Side-chain substitutions in an antibody Fv against dTDP-4-dehydrorhamnose 3,5-epimerase

The target is bacterial dTDP-4-dehydrorhamnose 3,5-epimerase: MTRHWQRIESLVSGSMEVPGLPGVRLDTIPVFPDPRGTLHELFRVDEVPPGFQPLMACSSWSHSGVVRGPHQHVQQDDYFTFAGPSDFLVALWDARPGAAGADRGWLIEAGQTHPLHIYVPRGVVHGYKNVGSVSGLVVTVTSLLYRGWGRRDPVDEIRHELDPKVPYVFPEV

The starting Fv, with VH and VL each numbered sequentially, is: VH: EVQLEESGGGLVTPGGSLRLSCAASGYTISDFKHSWVRQTPEKRLEWVAFITVNGGETSYPDTVKGRFTISRDDAKNTLYLQMSSLQSEDTAMYYCTRFAFFTFKYWGRGTTLTVSS VL: QAVVTQESALTTSPGETVTLTCRSSTGDVAGGRVANWVQEKPDHLFTGLIGATDLRSAGVPVRFSGSLIGGKAALTITGAQTEDEAIYFCALRHNMHSVFGGGTKLTVL

This is the structural model for those sequences.
Amino acid sequence: MTRHWQRIESLVSGSMEVPGLPGVRLDTIPVFPDPRGTLHELFRVDEVPPGFQPLMACSSWSHSGVVRGPHQHVQQDDYFTFAGPSDFLVALWDARPGAAGADRGWLIEAGQTHPLHIYVPRGVVHGYKNVGSVSGLVVTVTSLLYRGWGRRDPVDEIRHELDPKVPYVFPEV
Amino acid sequence: EVQLEESGGGLVTPGGSLRLSCAASGYTISDFKHSWVRQTPEKRLEWVAFITVNGGETSYPDTVKGRFTISRDDAKNTLYLQMSSLQSEDTAMYYCTRFAFFTFKYWGRGTTLTVSS
Amino acid sequence: QAVVTQESALTTSPGETVTLTCRSSTGDVAGGRVANWVQEKPDHLFTGLIGATDLRSAGVPVRFSGSLIGGKAALTITGAQTEDEAIYFCALRHNMHSVFGGGTKLTVL
């Protein structure tokens, strides 16, 4: 069970590395409204973290109150977009060698009311909960293809939510 | 130190207009979500306006939609509530509030609006 | 059109555990509503205690906790102190709209 939660209450405009969580980066998302609606970019190769190589994009829709994860990847990095619909509580843990493990966690608000990209490198355990009242969208740009080229490889995912002995437990809401 | 200071309240006749201001200090206003909340003479709280980070979206309850507009001047670090077509039921103490982690965390001391003929 | 209902008043004593509740007229709180708890002290001193139903704000004493109980949002004070005497408002949020309850006056004798 996580004993120490650090809350990231705001992102100053631009980008910041999450304190105490090396390589995890938050980017603000410019949203461009006009009479037809709004537009925002999902990623730009000239703005993503150095060394991140986007290969695939996917989206998930989560009903209100639904938790996805916690998950981690062995070789995959993720560039998440939380820009709505709905808001999410994002939880992170550092499972990399020599890191705090499950004892320390980070909480981040992200979504329609606080648009953010969150870069999550391999070895960082992550999950998100739709804390809004409507179904929510999360877009993920990944550095690996799901199951590799032609879907011939094993899934690069450790699904901690399926193992009750694992201490990476999303905070109850 | 996060501080919020409302101003601009006063006495207005029905149908009138008024703009409230909320000067923020100790943080950058565009980095956070904000609301205006009013406390009526009956001591009830009513949410009246919401603005997202960077001002991308705003929302209002039906009771004030079309009459109230929340806005921001990032250069002055100041939040505004423009009110028009004021009615006697708009009489209240008006507070600006800054969110922290999904909570109405920080509040100002309020400014009073009285709508009376 | 939702009405958010709270107890009008509760009395407790120092060291006791007290629970305040918050319900929506339109159904269970867990069914797509998110609770916020706000404390008002004299003179009009408001501060947020709990957001996202159970997330305690930074600097709020650990004796304050939020939860869901029987379809209602709940604020529990474990080991109430005399300075906890205040009015406690619940707000239920849905789709960027918030509706406040009438507030609970907590007296600590």

Every structure and every change in binding described here comes from computation, not measurement.

True or false: VL His94Phe, in CDR-L3, would cost the antibody some of its predicted binding.

Prediction: False; binding is retained. Histidine hydrogen-bonds to target Ser133 and rests against it, whereas phenylalanine has no polar group and only grazes it. Elsewhere, the backbone of VL Gly32 gains a hydrogen bond to target Ser64, and VL Leu55 loses contact with target Leu89. The histidine's bond seems either dispensable or offset. The substitution is not kept.

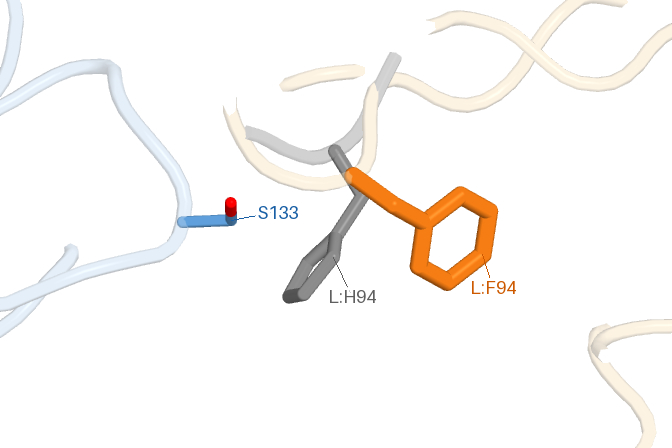
VL His94Phe beside target Ser133, with the old side chain in gray, the new one in orange and the target in blue. Dashes in these pictures mark polar contacts in a single prediction; some don't hold up in repeat predictions, and the text doesn't count them.

May I ask whether VL Leu55Trp, in CDR-L2, is bad news for binding?

Prediction: Yes, it's bad news, with weaker binding expected. Leucine makes a hydrophobic contact with target Leu89. The mutant cannot be placed reliably on the target, so its contacts are unknown, though the indole may be too bulky for this spot. Leucine stays.

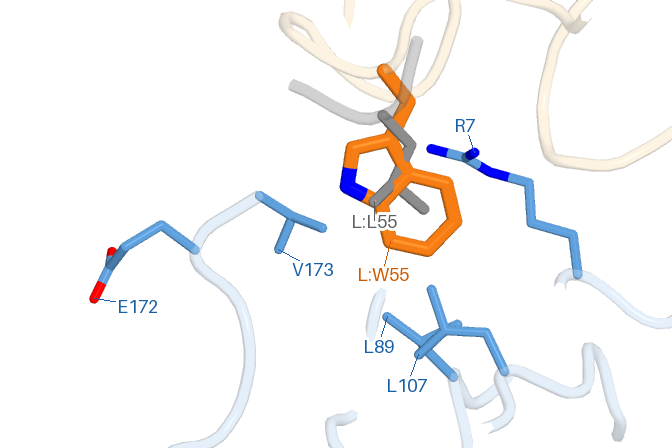
VL Leu55Trp with target Arg7, Leu89, Leu107, Glu172 and Val173.

What are VH Asp31Asn, in CDR-H1, and VH Val53Ala, in CDR-H2, together likely to do to binding?

Prediction: Likely enhance it. Aspartate only skims the target loop from Ser10 to Ser13, along with His114. Asparagine settles against target Leu11 and hydrogen-bonds to its backbone, perhaps because a neutral amide can donate a bond and is easier to bury than a carboxylate. Alanine preserves valine's backbone-to-backbone bond with target Thr113 and its contact with His114. VH Asn54 also meets target Pro115, while VL Leu55 slips off target Leu89. Neither substitution can be credited alone, and both enter the best design so far.

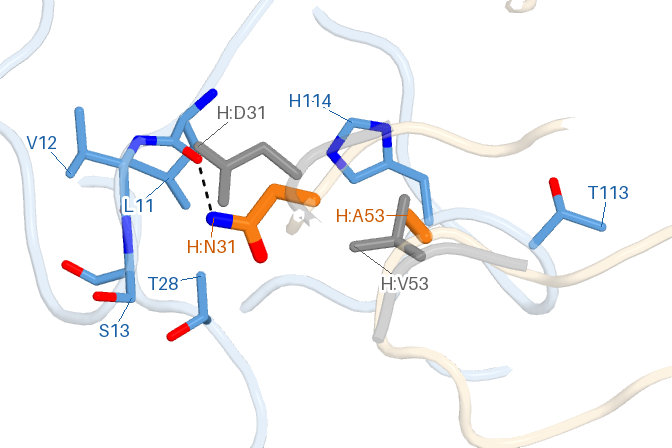
VH Asp31Asn and Val53Ala with target Leu11, Val12, Ser13, Thr28, Thr113 and His114.

True or false: VH Glu57Gln, in CDR-H2, would give up some predicted binding.

Prediction: False; binding holds about level. Glutamate touches target Gln112 and hydrogen-bonds to it. Glutamine keeps the bond with less packing, and VH Phe101 gains contact with target Glu109. The negative charge appears unnecessary for this neutral partner. The best design so far keeps glutamate.

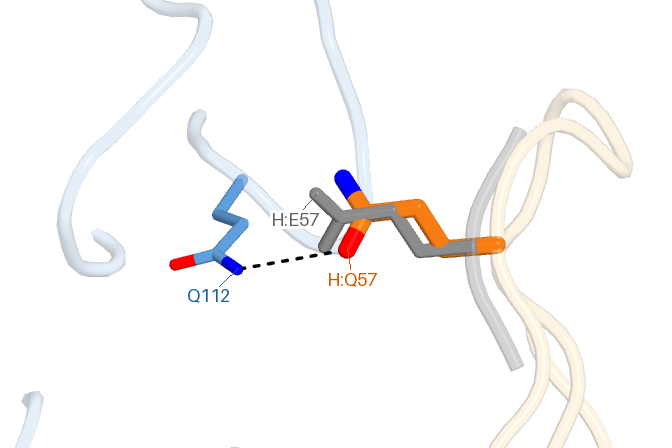
VH Glu57Gln beside target Gln112.

Would you say VH Phe50Trp, in CDR-H2, is bad news for binding?

Prediction: Yes, very bad news, with far weaker binding expected. Phenylalanine lies against target Thr113, but tryptophan finds no lasting contact. Although VH Phe101 gains packing against target Glu109, VH Lys33 loses its salt bridge to that residue, and VH Ala53 loses its hold on target Thr113 and His114. The larger ring probably pushes this closely fitted patch apart. The mutant is dropped.

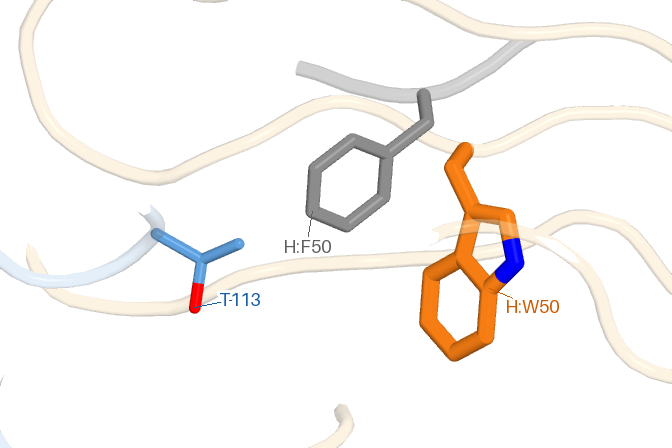
VH Phe50Trp beside target Thr113.

What's VH Thr52Tyr, also in CDR-H2, likely to do to binding?

Prediction: Likely diminish it greatly. The compact threonine sits against the same target Thr113. No dependable model of the mutant complex emerges, so crowding by the long aromatic side chain is only a plausible explanation. Threonine remains.

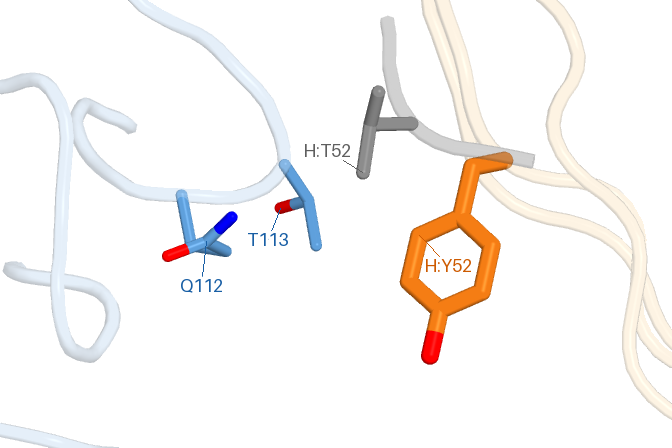
VH Thr52Tyr with target Gln112 and Thr113.

True or false: VL Arg33Tyr, in CDR-L1, would cost the antibody some predicted binding.

Prediction: False; it gains binding. Arginine and tyrosine both merely brush target Ser133, and the new contact lies elsewhere, between VH Phe101 and target Glu109. That contact also appears in mutants that bring no improvement, so the contacts do not explain the gain. Tyrosine joins the best design so far.

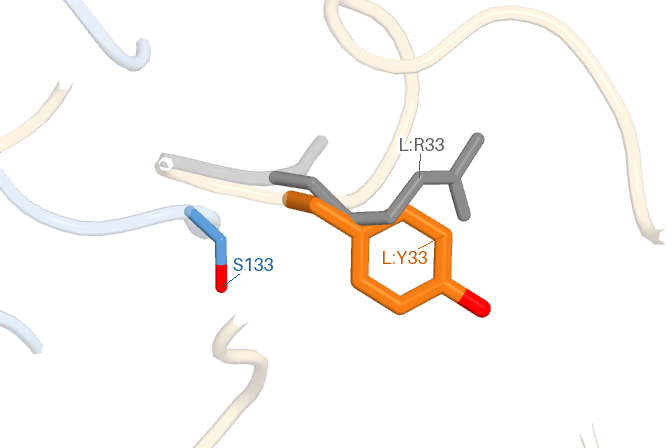
VL Arg33Tyr beside target Ser133.

If you don't mind my asking, is VH Phe32Gln, in CDR-H1, bad news for binding?

Prediction: No, it's good news, with stronger binding expected. Phenylalanine leans on target Glu9 and Ser10, whereas glutamine hydrogen-bonds to the Glu9 backbone. VH Arg98 now bonds to that backbone too, and VH Tyr106 gains a bond to the same glutamate. Meanwhile VH Asn31 trades its bond to target Leu11 for one to Ser13. An amide seems to suit this polar loop better than a hydrophobic ring, and may let its neighbours approach. The substitution is carried forward.

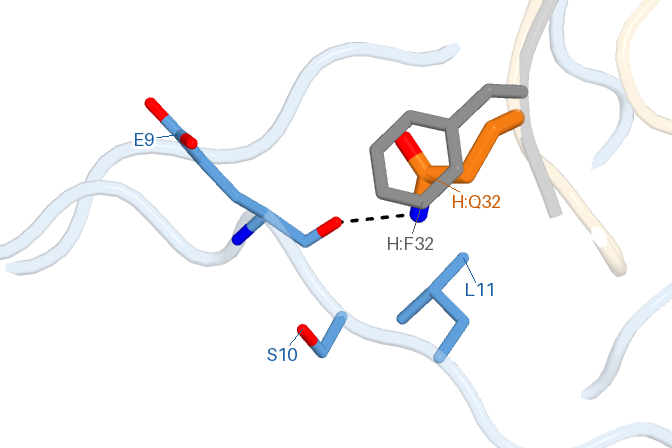
VH Phe32Gln with target Glu9, Ser10 and Leu11.

What's VH Ser30Gly, in CDR-H1, likely to do to binding?

Prediction: Likely nothing. Serine hardly reaches target Leu11 and Ser13, and glycine makes no persistent contact, so there is apparently little to lose. The best design so far is unchanged.

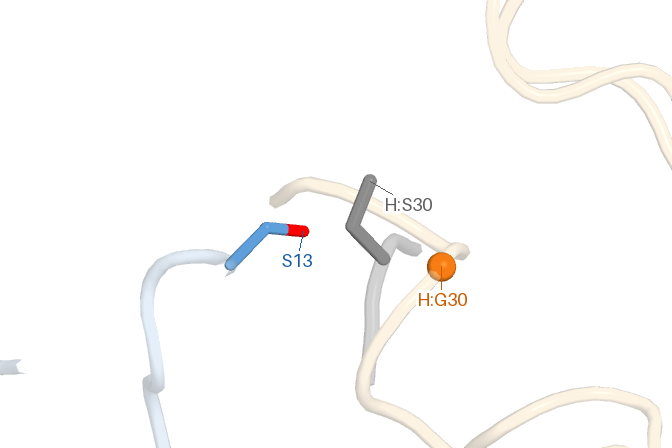
VH Ser30Gly beside target Ser13.

True or false: VH Asn31Ile, in CDR-H1, would forfeit some predicted binding.

Prediction: False; binding is retained. Asparagine touches target Leu11, hydrogen-bonds to Ser13 and, through its own backbone, bonds to His114. Isoleucine loses those bonds but spreads across target Leu11, Val12, Ser13 and Thr28. Broader packing may make up for the lost polar contacts, suggesting that either kind of neutral side chain can serve. Asparagine stays.

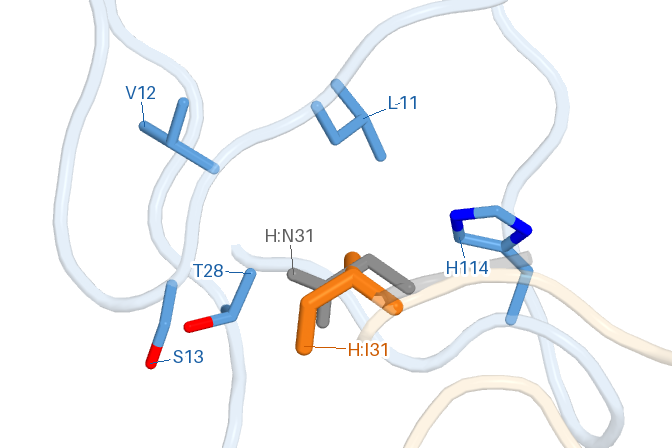
VH Asn31Ile with target Leu11, Val12, Ser13, Thr28 and His114.

May I ask whether VH Arg98Lys, in CDR-H3, is bad news for binding?

Prediction: No, neither good nor bad. Arginine hydrogen-bonds to the backbone of target Glu9. The shorter lysine keeps the positive charge but has no stable contact with the target, and VH Tyr106 also loses its bond to that glutamate. These bonds therefore seem to contribute little, and may not be why VH Phe32Gln helps. Arginine is kept.

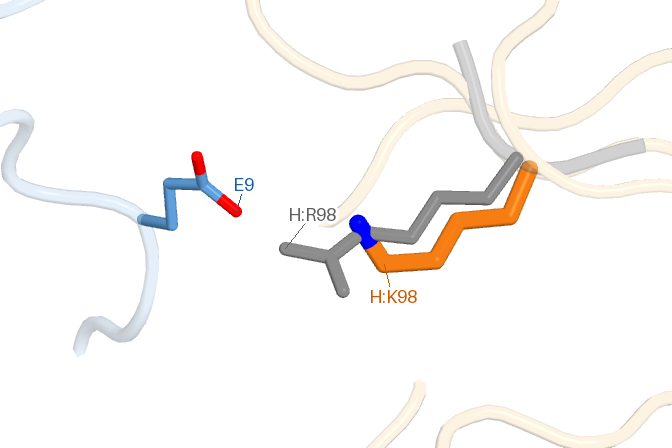
VH Arg98Lys beside target Glu9.

What's VH Gly56Arg, in CDR-H2, likely to do to binding?

Prediction: Likely nothing. Glycine scarcely meets target Val31, while arginine bonds to its backbone and stretches along target Val31, Phe32 and Pro33. However, VH Asn54 loses its bond to the backbone of target Ile29. That loss, plus the cost of ordering a flexible side chain, may cancel the added contacts. The substitution is not adopted.

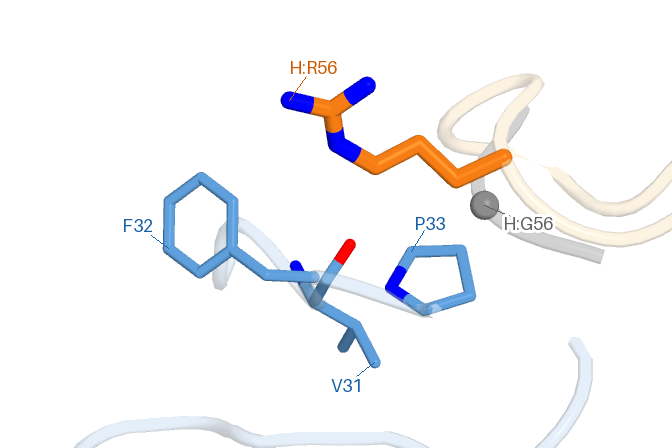
VH Gly56Arg with target Val31, Phe32 and Pro33.

True or false: VH Phe101Leu, in CDR-H3, together with VL Gly32Val, in CDR-L1, would cost some predicted binding.

Prediction: True, and the loss is large. Phenylalanine covers target Arg7, Ile8, Glu9, Leu89, Leu107, Ile108 and Glu109. Leucine retains the backbone hydrogen bond to target Glu109 but lies against only Arg7 and Glu9, giving up the hydrophobic partners. VL position 32 just grazes target Ser133 before and after. Losing the ring is the likelier cause, although a penalty from valine cannot be excluded. Neither substitution is kept.

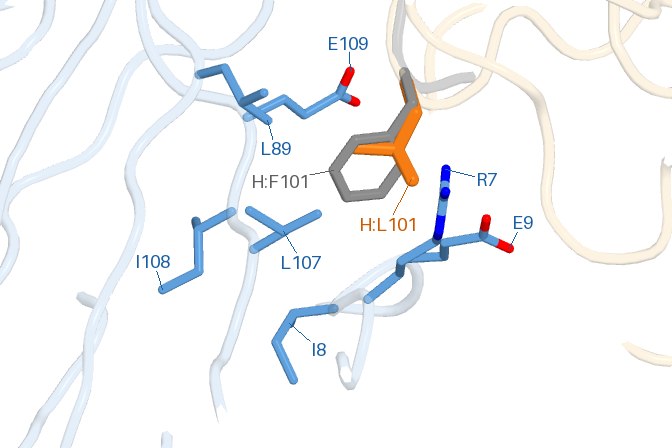
VH Phe101Leu with target Arg7, Ile8, Glu9, Leu89, Leu107, Ile108 and Glu109.

Would you say VL Leu55Ala with VL Ala58Thr, both in CDR-L2, is bad news for binding?

Prediction: Yes, it's bad news, with weaker binding expected. At position 55, alanine loses leucine's contact with target Leu89 and only skims Val173. At position 58, the original alanine sits against target Arg7, while threonine makes only glancing contact with Arg7 and Glu9. VH Phe102 also parts from target Asp87. Looser packing probably explains the result, but the two substitutions cannot be separated. Both are discarded.

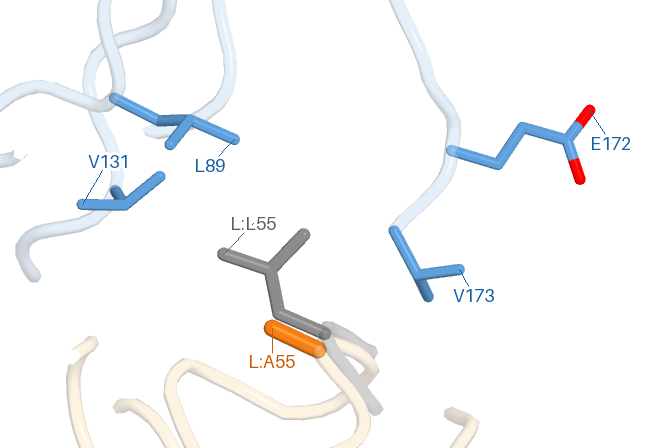
VL Leu55Ala with target Leu89, Val131, Glu172 and Val173.

The best design overall carries VH Asp31Asn, VH Phe32Gln, VH Val53Ala and VL Arg33Tyr. Its interface is modelled with confidence, and it is predicted to bind far better than the starting Fv.

Its sequence is: VH: EVQLEESGGGLVTPGGSLRLSCAASGYTISNQKHSWVRQTPEKRLEWVAFITANGGETSYPDTVKGRFTISRDDAKNTLYLQMSSLQSEDTAMYYCTRFAFFTFKYWGRGTTLTVSS VL: QAVVTQESALTTSPGETVTLTCRSSTGDVAGGYVANWVQEKPDHLFTGLIGATDLRSAGVPVRFSGSLIGGKAALTITGAQTEDEAIYFCALRHNMHSVFGGGTKLTVL

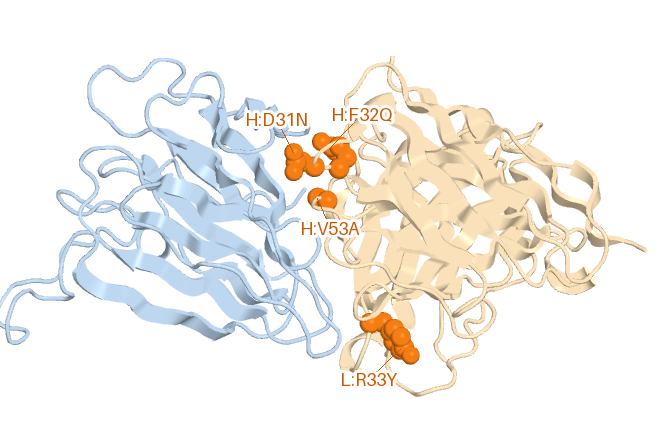
The whole final complex, with the target in pale blue, the Fv in pale orange and the side chains that differ from the start as orange spheres.

Against this target, the predictions favor an aromatic centre in CDR-H3, with VH Phe101 covering target Ile8, Leu89, Leu107 and Ile108, and VH Phe102 against target Leu89 and Val131. Beside it, VH Lys33 supplies a positive charge for target Glu109, while VH Phe50, the compact VH Thr52 and the backbone of VH Ala53 fit around target Thr113. Along the target loop from Glu9 to Ser13, they favor neutral side chains: glutamine at VH 32, and asparagine or isoleucine at VH 31. In VL, they favor a medium-sized hydrophobic leucine at 55 and, for unclear reasons, tyrosine over arginine at 33.

The predictions argue against bulkier residues at VH 50, VH 52 and VL 55. Less certainly, since the evidence comes from paired substitutions, they also argue against shrinking VH Phe101 or VL Leu55. The substitutions tried at VH 30, 56, 57 and 98 and at VL 94 leave predicted binding about the same, even where they add or remove a hydrogen bond.